Scientist: The target is a carboxyltransferase domain-containing protein from Psychromonas, possibly just one domain of it.

Its sequence is: MSDQAGLIVIKAGLFTLIQDQGRFNHAQQGLSQGGVCDELAAGWANYLLGNKPDCAVLEICFGQAEFEATQTIALALTGAPMNAQIKLHSGKLISQINNCSFVLEKGQRLQLSFASSGVRAYLAAQGGIDAPSVLGSLSCVKRNAIGGLQEDGQALKDNDFLAIKNTHVSQPNAPFIARKMPTKFIPDYQQPVCLSVLESYQCDAFSVHQKQRFYHSEYIIDKQSDRMGMRLQGEAIKGRLTGIVSEGIALGSIQIPSGGQPIVLLQDRQTLGGYPKIGCVARCDLSLLAQQAPGTALSFKRGNLQVEQMRYLQRLRFFHA

The starting design, a 63-residue minibinder, is: MTAKERAIALLEKMMRDVFADYKRVDQKQDDEGATEETENAKEALVMLFHSILFTWQQTLRLN

Here is the predicted structure of the unmutated complex.
């Protein structure tokens, strides 16, 4: 394994997951989609390396992660800034700019501390991070015990080895020319959070008064939030209780349980059943939401379907170009 | 040291301590197998870490 190109996990951090775009068309089997929570940051990490957009990356939550290159490889790090540093063979630490591609030479270590804003960083490797493919995806989903290096849905552990999928791609050029996100595309994770909502046919379960209350309220992200959903605390919303959902639940759905506290459903969400939904967060806004810690205030606004579809299609076209 | 600098240092220590506790529970699971008790402990430590991180980020913004 030491001659194989890849990364040794020196420190796995608290919650570092292998993720790609997720598993589709398995909702009836109770299998969550999975995949990266911040599609914008993950898309840029692959883009900066010339990877296909569906290459797996590491989703590094909270930082405190460290990796050693077994061979010289090109990497890109996006999402939450975590004061990245490269430990050279001399022991000297040099700062590595976030939202940029770079080379990690054989034996050097990439060190991440805590996220100074946001919560999730994304690490891509040229050629893609490898892991066992299960039902067409490398994504790690703990609740389903599927994916990951051991195919059990578990996060990375210290001393794990991350292989590169396409190891026969050429070595990084010398001199290496780093690519970086243009400054205008770098999100401000500390901006006020106002999420566009696309209403669906189920929104008729809510009166005009209840919808007005929802759109005029400020909500606080609850500590019980995770990759299944962002649980919100604020003005309680009442809808008609309807029982049965026979179809898969869309990413970004805003469900209102009987207690009235909204839940925005994310990548590891349950696949069937549920409470009435007042709408669905626009796909492009989920990237900002994915970077918000518990305690953050947010609000909702009515979105325009055509505008939000165009935003999403432009993102897809950009990363697939 | 200023009050801001002392608060930042304390919050960073608290995050490192919670991280160390998480690693101890994780090592216990590797040695003995996962239990409901150790899974609950890890979940509680992650929630605690989130709260400290948020406070640390807010403190960094103070003038």

What is the site like?

Colleague: It is mostly loops with some strand, mixing hydrophobic side chains with polar and charged ones. The binder lays two helices against it. All structures and binding effects here, however plausible, are computed rather than measured.

Scientist: Each candidate is compared with the best design so far, the template. Does the binder swap Q57A weaken binding?

Colleague: Yes, it is predicted to, severely. In the template, Gln57 on helix 2 hydrogen-bonds to the backbone of target Ala115 and Gly118 and rests against Ser116 and Ser117. Alanine's side chain cannot make those bonds, which probably explains the loss, though this candidate cannot be placed reliably on the target.

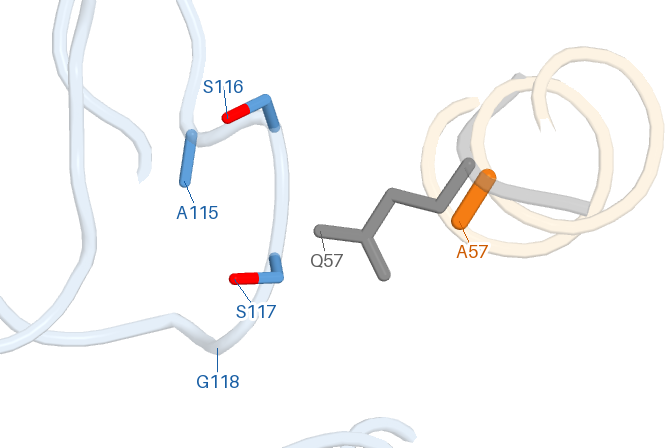
Q57A laid onto the template's pose near target Ala115 to Gly118, with the old side chain gray, the new one orange and target residues blue. These views use one predicted model apiece and draw its polar contacts as dashes; some don't hold up in repeat predictions, and the text doesn't count them.

Scientist: Is the R61H candidate going to bind the target worse?

Colleague: Yes, worse, by prediction. Arg61, late in helix 2, lies against target Gln190. Histidine keeps that contact and adds hydrogen bonds to Gln190 and the target's Ser116 backbone, so the contacts don't explain the decline. Arg61 stays.

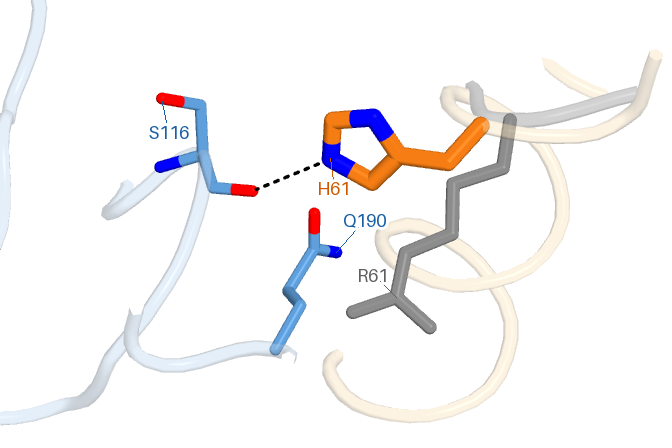
R61H beside target Ser116 and Gln190.

Scientist: Suppose F19I were present. Would this become a poorer binder?

Colleague: No, a better one is predicted. On helix 1, Phe19 touches target Gly13, Leu14 and Gln64; isoleucine trades Gly13 for Phe114. Binder Tyr22 and Val46 also gain contact with target Phe15, so the smaller, branched side chain may let the helices settle differently. Binder Glu39 loses its salt bridge to target Lys142, and binder Phe49 and Phe54 leave target Leu14 and Ala293, respectively. This candidate becomes the template.

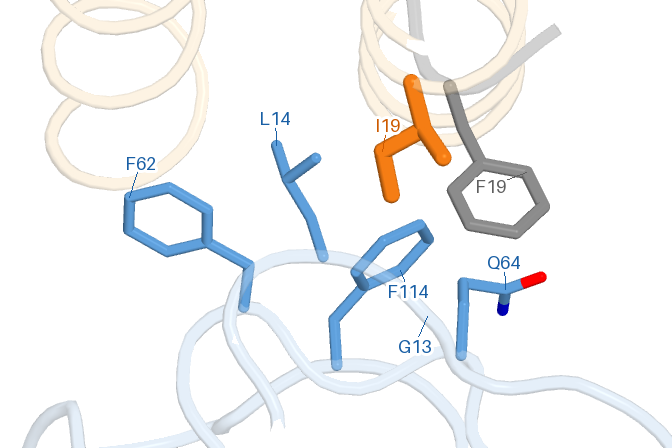
F19I among target Gly13, Leu14, Phe62, Gln64 and Phe114.

Scientist: Does E43Q weaken binding?

Colleague: No, predicted binding looks unaffected. Glu43 on helix 2 hydrogen-bonds to target Gln224, while glutamine makes no lasting contact. That bond seems to be worth little, perhaps because water competes for it. The template is unchanged.

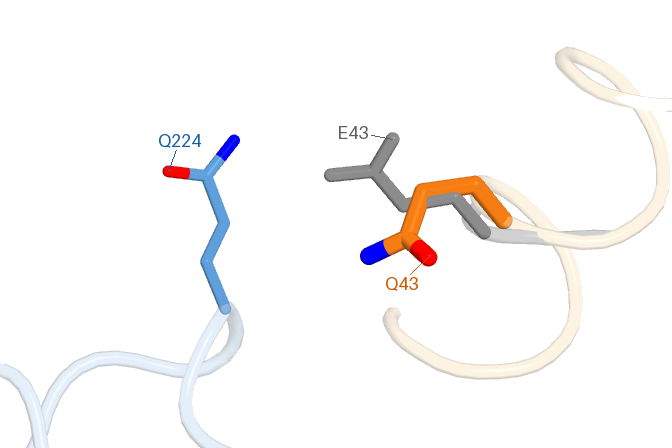
E43Q near target Gln224.

Scientist: Is a candidate with D30H and K42Y going to bind worse?

Colleague: Yes, far worse in the predictions. Asp30 on helix 1 forms a salt bridge with target Lys157, while Lys42 on helix 2 sits near the like charge of target Lys142. Neither replacement keeps a steady contact. Losing the bridge may outweigh any relief from repulsion, but the swaps can't be judged separately. Neither is kept.

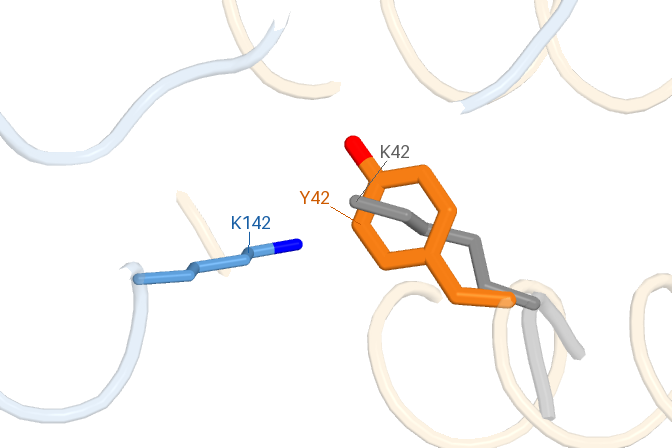
K42Y near target Lys142.

Scientist: Suppose I19N and F49I were present. Would the binder be poorer?

Colleague: Yes, a far poorer one is expected. Binder Ile19 touches target Leu14, Gln64 and Phe114, and Phe49 on helix 2 meets target Phe62 and Phe114. A polar asparagine and a smaller isoleucine could leave this oily patch badly covered, but no reliable bound arrangement emerges to show the new contacts. The template stands.

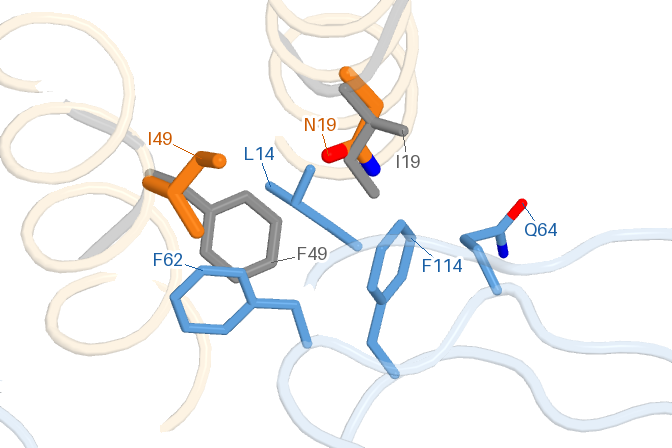
I19N and F49I laid onto the template's pose, with target Leu14, Phe62, Gln64 and Phe114.

Scientist: Does M47W weaken binding?

Colleague: No, computed binding is about the same. Met47 on helix 2 lies along target Lys223 and Gln224. Tryptophan does likewise and adds a hydrogen bond to the Lys223 backbone. There appears to be room for bulk but no reward for it, so methionine stays.

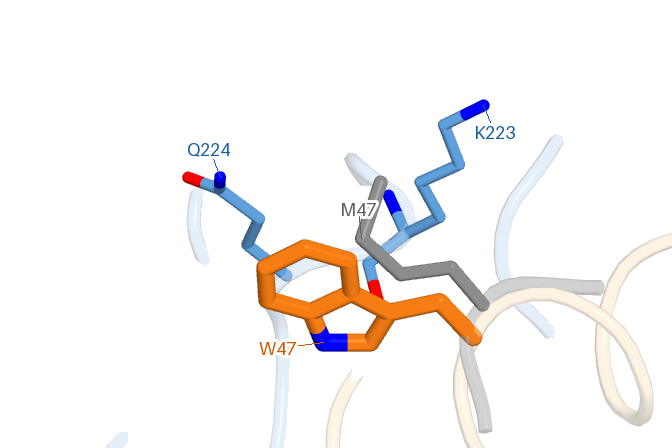
M47W beside target Lys223 and Gln224.

Scientist: Is the candidate with M15I and I19V going to bind worse?

Colleague: Yes, it is predicted to bind much worse. On helix 1, Ile15 touches target Phe114 as methionine does. Val19 keeps target Leu14 and Gln64 but no longer reaches Phe114, and binder Tyr22 and Val46 lose target Phe15. Valine may be a carbon too short, though branching at position 15 could also contribute. Both swaps are dropped.

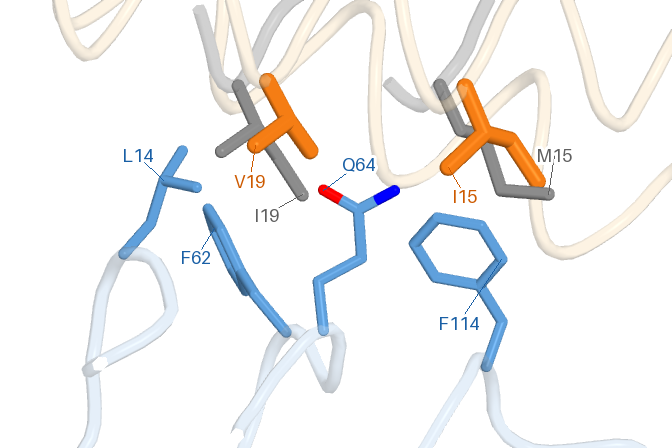
M15I and I19V with target Leu14, Phe62, Gln64 and Phe114.

Scientist: Suppose F49I were present alone. Would that make a poorer binder?

Colleague: No, it is modelled as about as good as before. Binder Ile49 keeps target Phe62 but loses Phe114, while binder Leu53 gains contact with Phe62, perhaps compensating. Binder Ile19 also leaves target Gln64, and binder Asp26 loses its salt bridge to target Lys157. This suggests the earlier pair suffers from I19N, alone or in combination. Phe49 remains in the template.

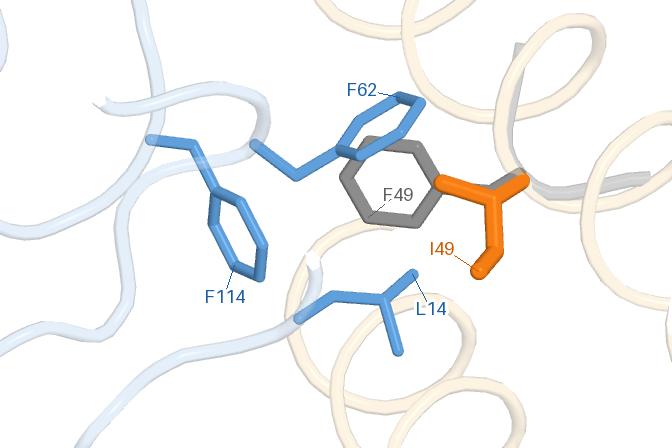
F49I with target Leu14, Phe62 and Phe114.

Scientist: Do E43Q and L53F together weaken binding?

Colleague: No, they strengthen predicted binding greatly. Leu53 on helix 2 only grazes target Ala115 and Val119, whereas phenylalanine sits against Phe62, Ala115 and Ala293, apparently filling a hydrophobic space. Binder Phe49 regains target Leu14, and binder His50 gains a hydrogen bond to the target's Lys223 backbone. Binder Gln43 merely brushes target Gln224, without glutamate's hydrogen bond. Since E43Q alone is neutral, L53F probably supplies the gain. Both swaps enter the template.

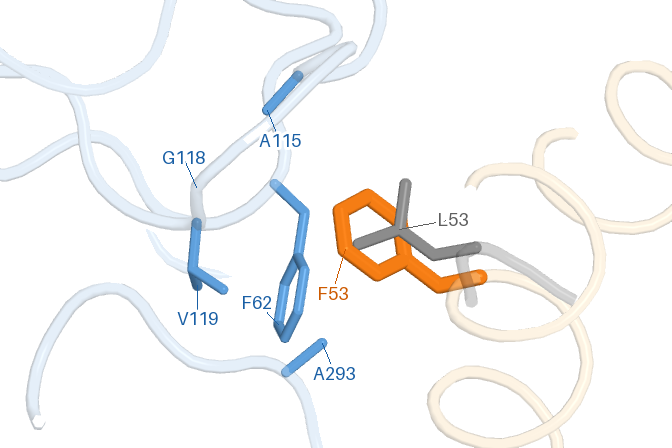
L53F among target Phe62, Ala115, Gly118, Val119 and Ala293.

Scientist: Is the M47Q candidate going to bind worse?

Colleague: No, about equally, by prediction. Binder Gln47 rests on target Lys223 and Gln224 just as methionine does. It is similar in length, and these polar neighbours seem to accept either. The template keeps Met47.

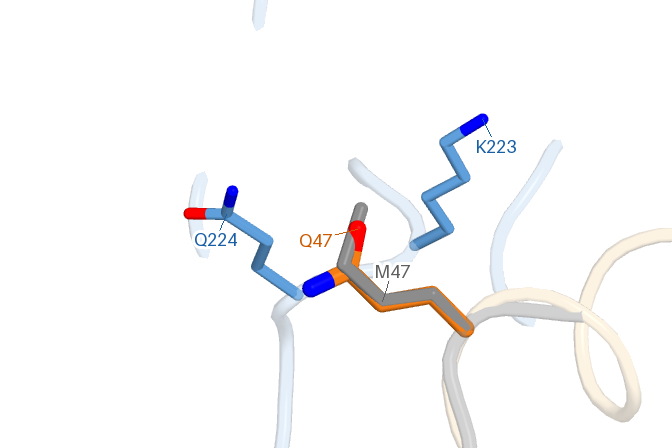
M47Q beside target Lys223 and Gln224.

Scientist: Suppose Q43L and F53L were present. Would the binder become poorer?

Colleague: Yes, far poorer in the predictions. Binder Leu43 loses the faint touch on target Gln224, and binder Leu53 goes back to skimming target Ala115 and Val119. The contacts just gained by binder Phe49 and His50 disappear. Binder Arg16 and Val46 pick up target Gln64 and Phe62, respectively, evidently without making up the difference. Losing the ring is the likely cause, although Q43L isn't isolated. The template stands.

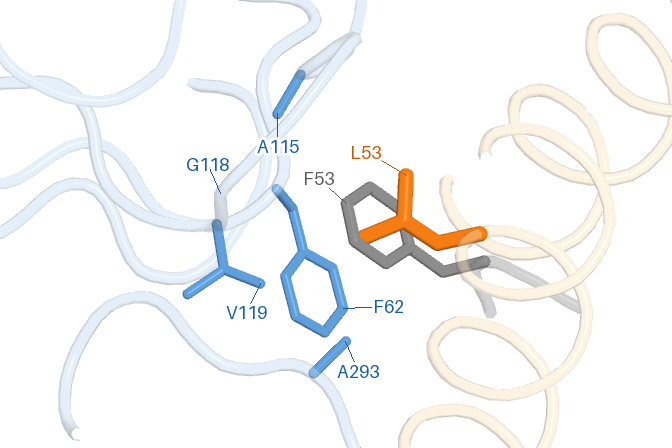
F53L among target Phe62, Ala115, Gly118, Val119 and Ala293.

Scientist: Do V18T and D31E weaken binding?

Colleague: No, modelled binding looks unaffected. Neither helix 1 position has a steady target contact before or after, and the swaps are mild: threonine keeps valine's shape, and glutamate keeps aspartate's charge. They aren't carried forward.

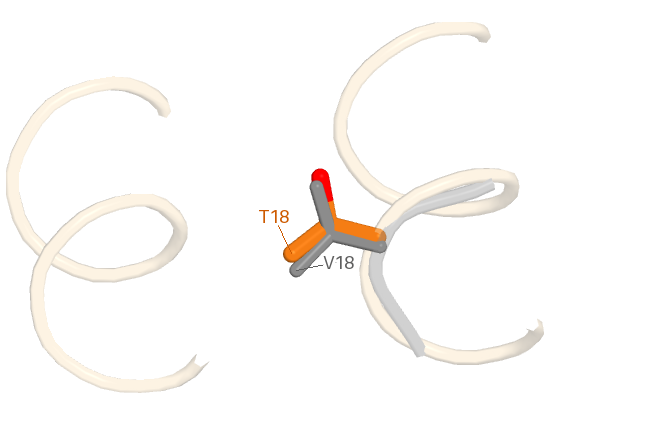
V18T, with no target residue close enough to draw.

Scientist: Is the candidate with V46I and W56Y going to bind worse?

Colleague: No, it is expected to bind about equally. On helix 2, Ile46 touches target Phe15 as valine does. Binder Trp56 spans target Phe114, Ala115 and Ser116; tyrosine keeps only Phe114, while binder Gln57 gains target Ser117. An aromatic ring against Phe114 may suffice, or the swaps may offset each other. Neither is adopted.

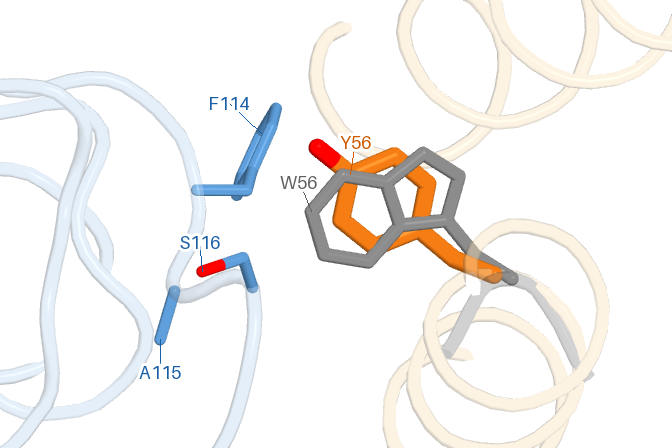
W56Y with target Phe114, Ala115 and Ser116.

Scientist: Suppose M47S were present. Would this be a poorer binder?

Colleague: No, it is predicted to be about as good as before. Binder Ser47 keeps target Lys223 but no longer reaches Gln224. With large, polar and small replacements all neutral, this position seems to contribute little. The template is unchanged.

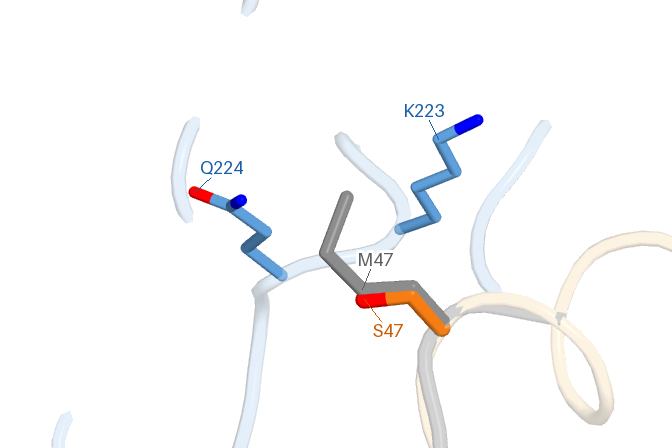
M47S near target Lys223 and Gln224.

Scientist: Which design ranks best overall?

Colleague: The one carrying F19I, E43Q and L53F. It has a confidently modelled interface and is predicted to bind far better than the start.

Its sequence is: MTAKERAIALLEKMMRDVIADYKRVDQKQDDEGATEETENAKQALVMLFHSIFFTWQQTLRLN

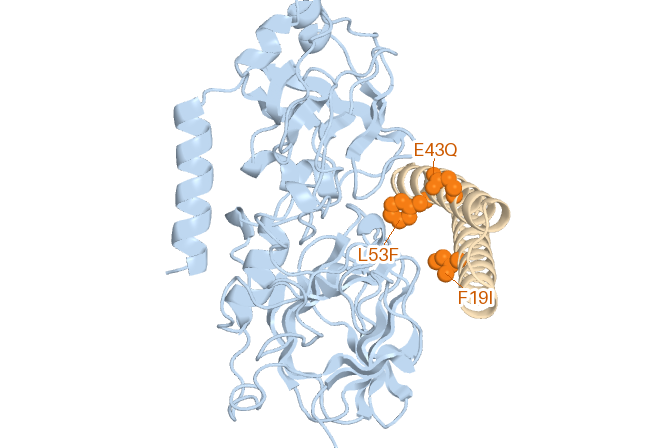
The whole final complex, with the target pale blue, the binder pale orange and side chains that differ from the start as orange spheres.

Scientist: So what does this target want from a binder?

Colleague: The predictions favor well-fitted hydrophobic side chains over target Leu14, Phe62 and Phe114. On the binder, that means isoleucine at 19, spanning Leu14 and Phe114, and phenylalanine at 53, reaching target Phe62, Ala115 and Ala293. Fit seems to count more than size, since the preferred residue is smaller than the original at 19 and larger at 53. Binder Met15, Tyr22, Val46, Phe49 and Trp56 complete this face, with some latitude for similar side chains at 46, 49 and 56.

Among polar binder residues, the predictions favor Gln57 for its hydrogen bonds to the target backbone, arginine over histidine at 61, and probably Asp30 opposite target Lys157. Binder position 47 is permissive, and 43 accepts glutamate or glutamine. They argue against alanine at 57 and, on the evidence of paired swaps, against leucine at 53 or a polar or shorter residue at 19. An added hydrogen bond alone, as at 47 or 61, is no reason to expect tighter binding.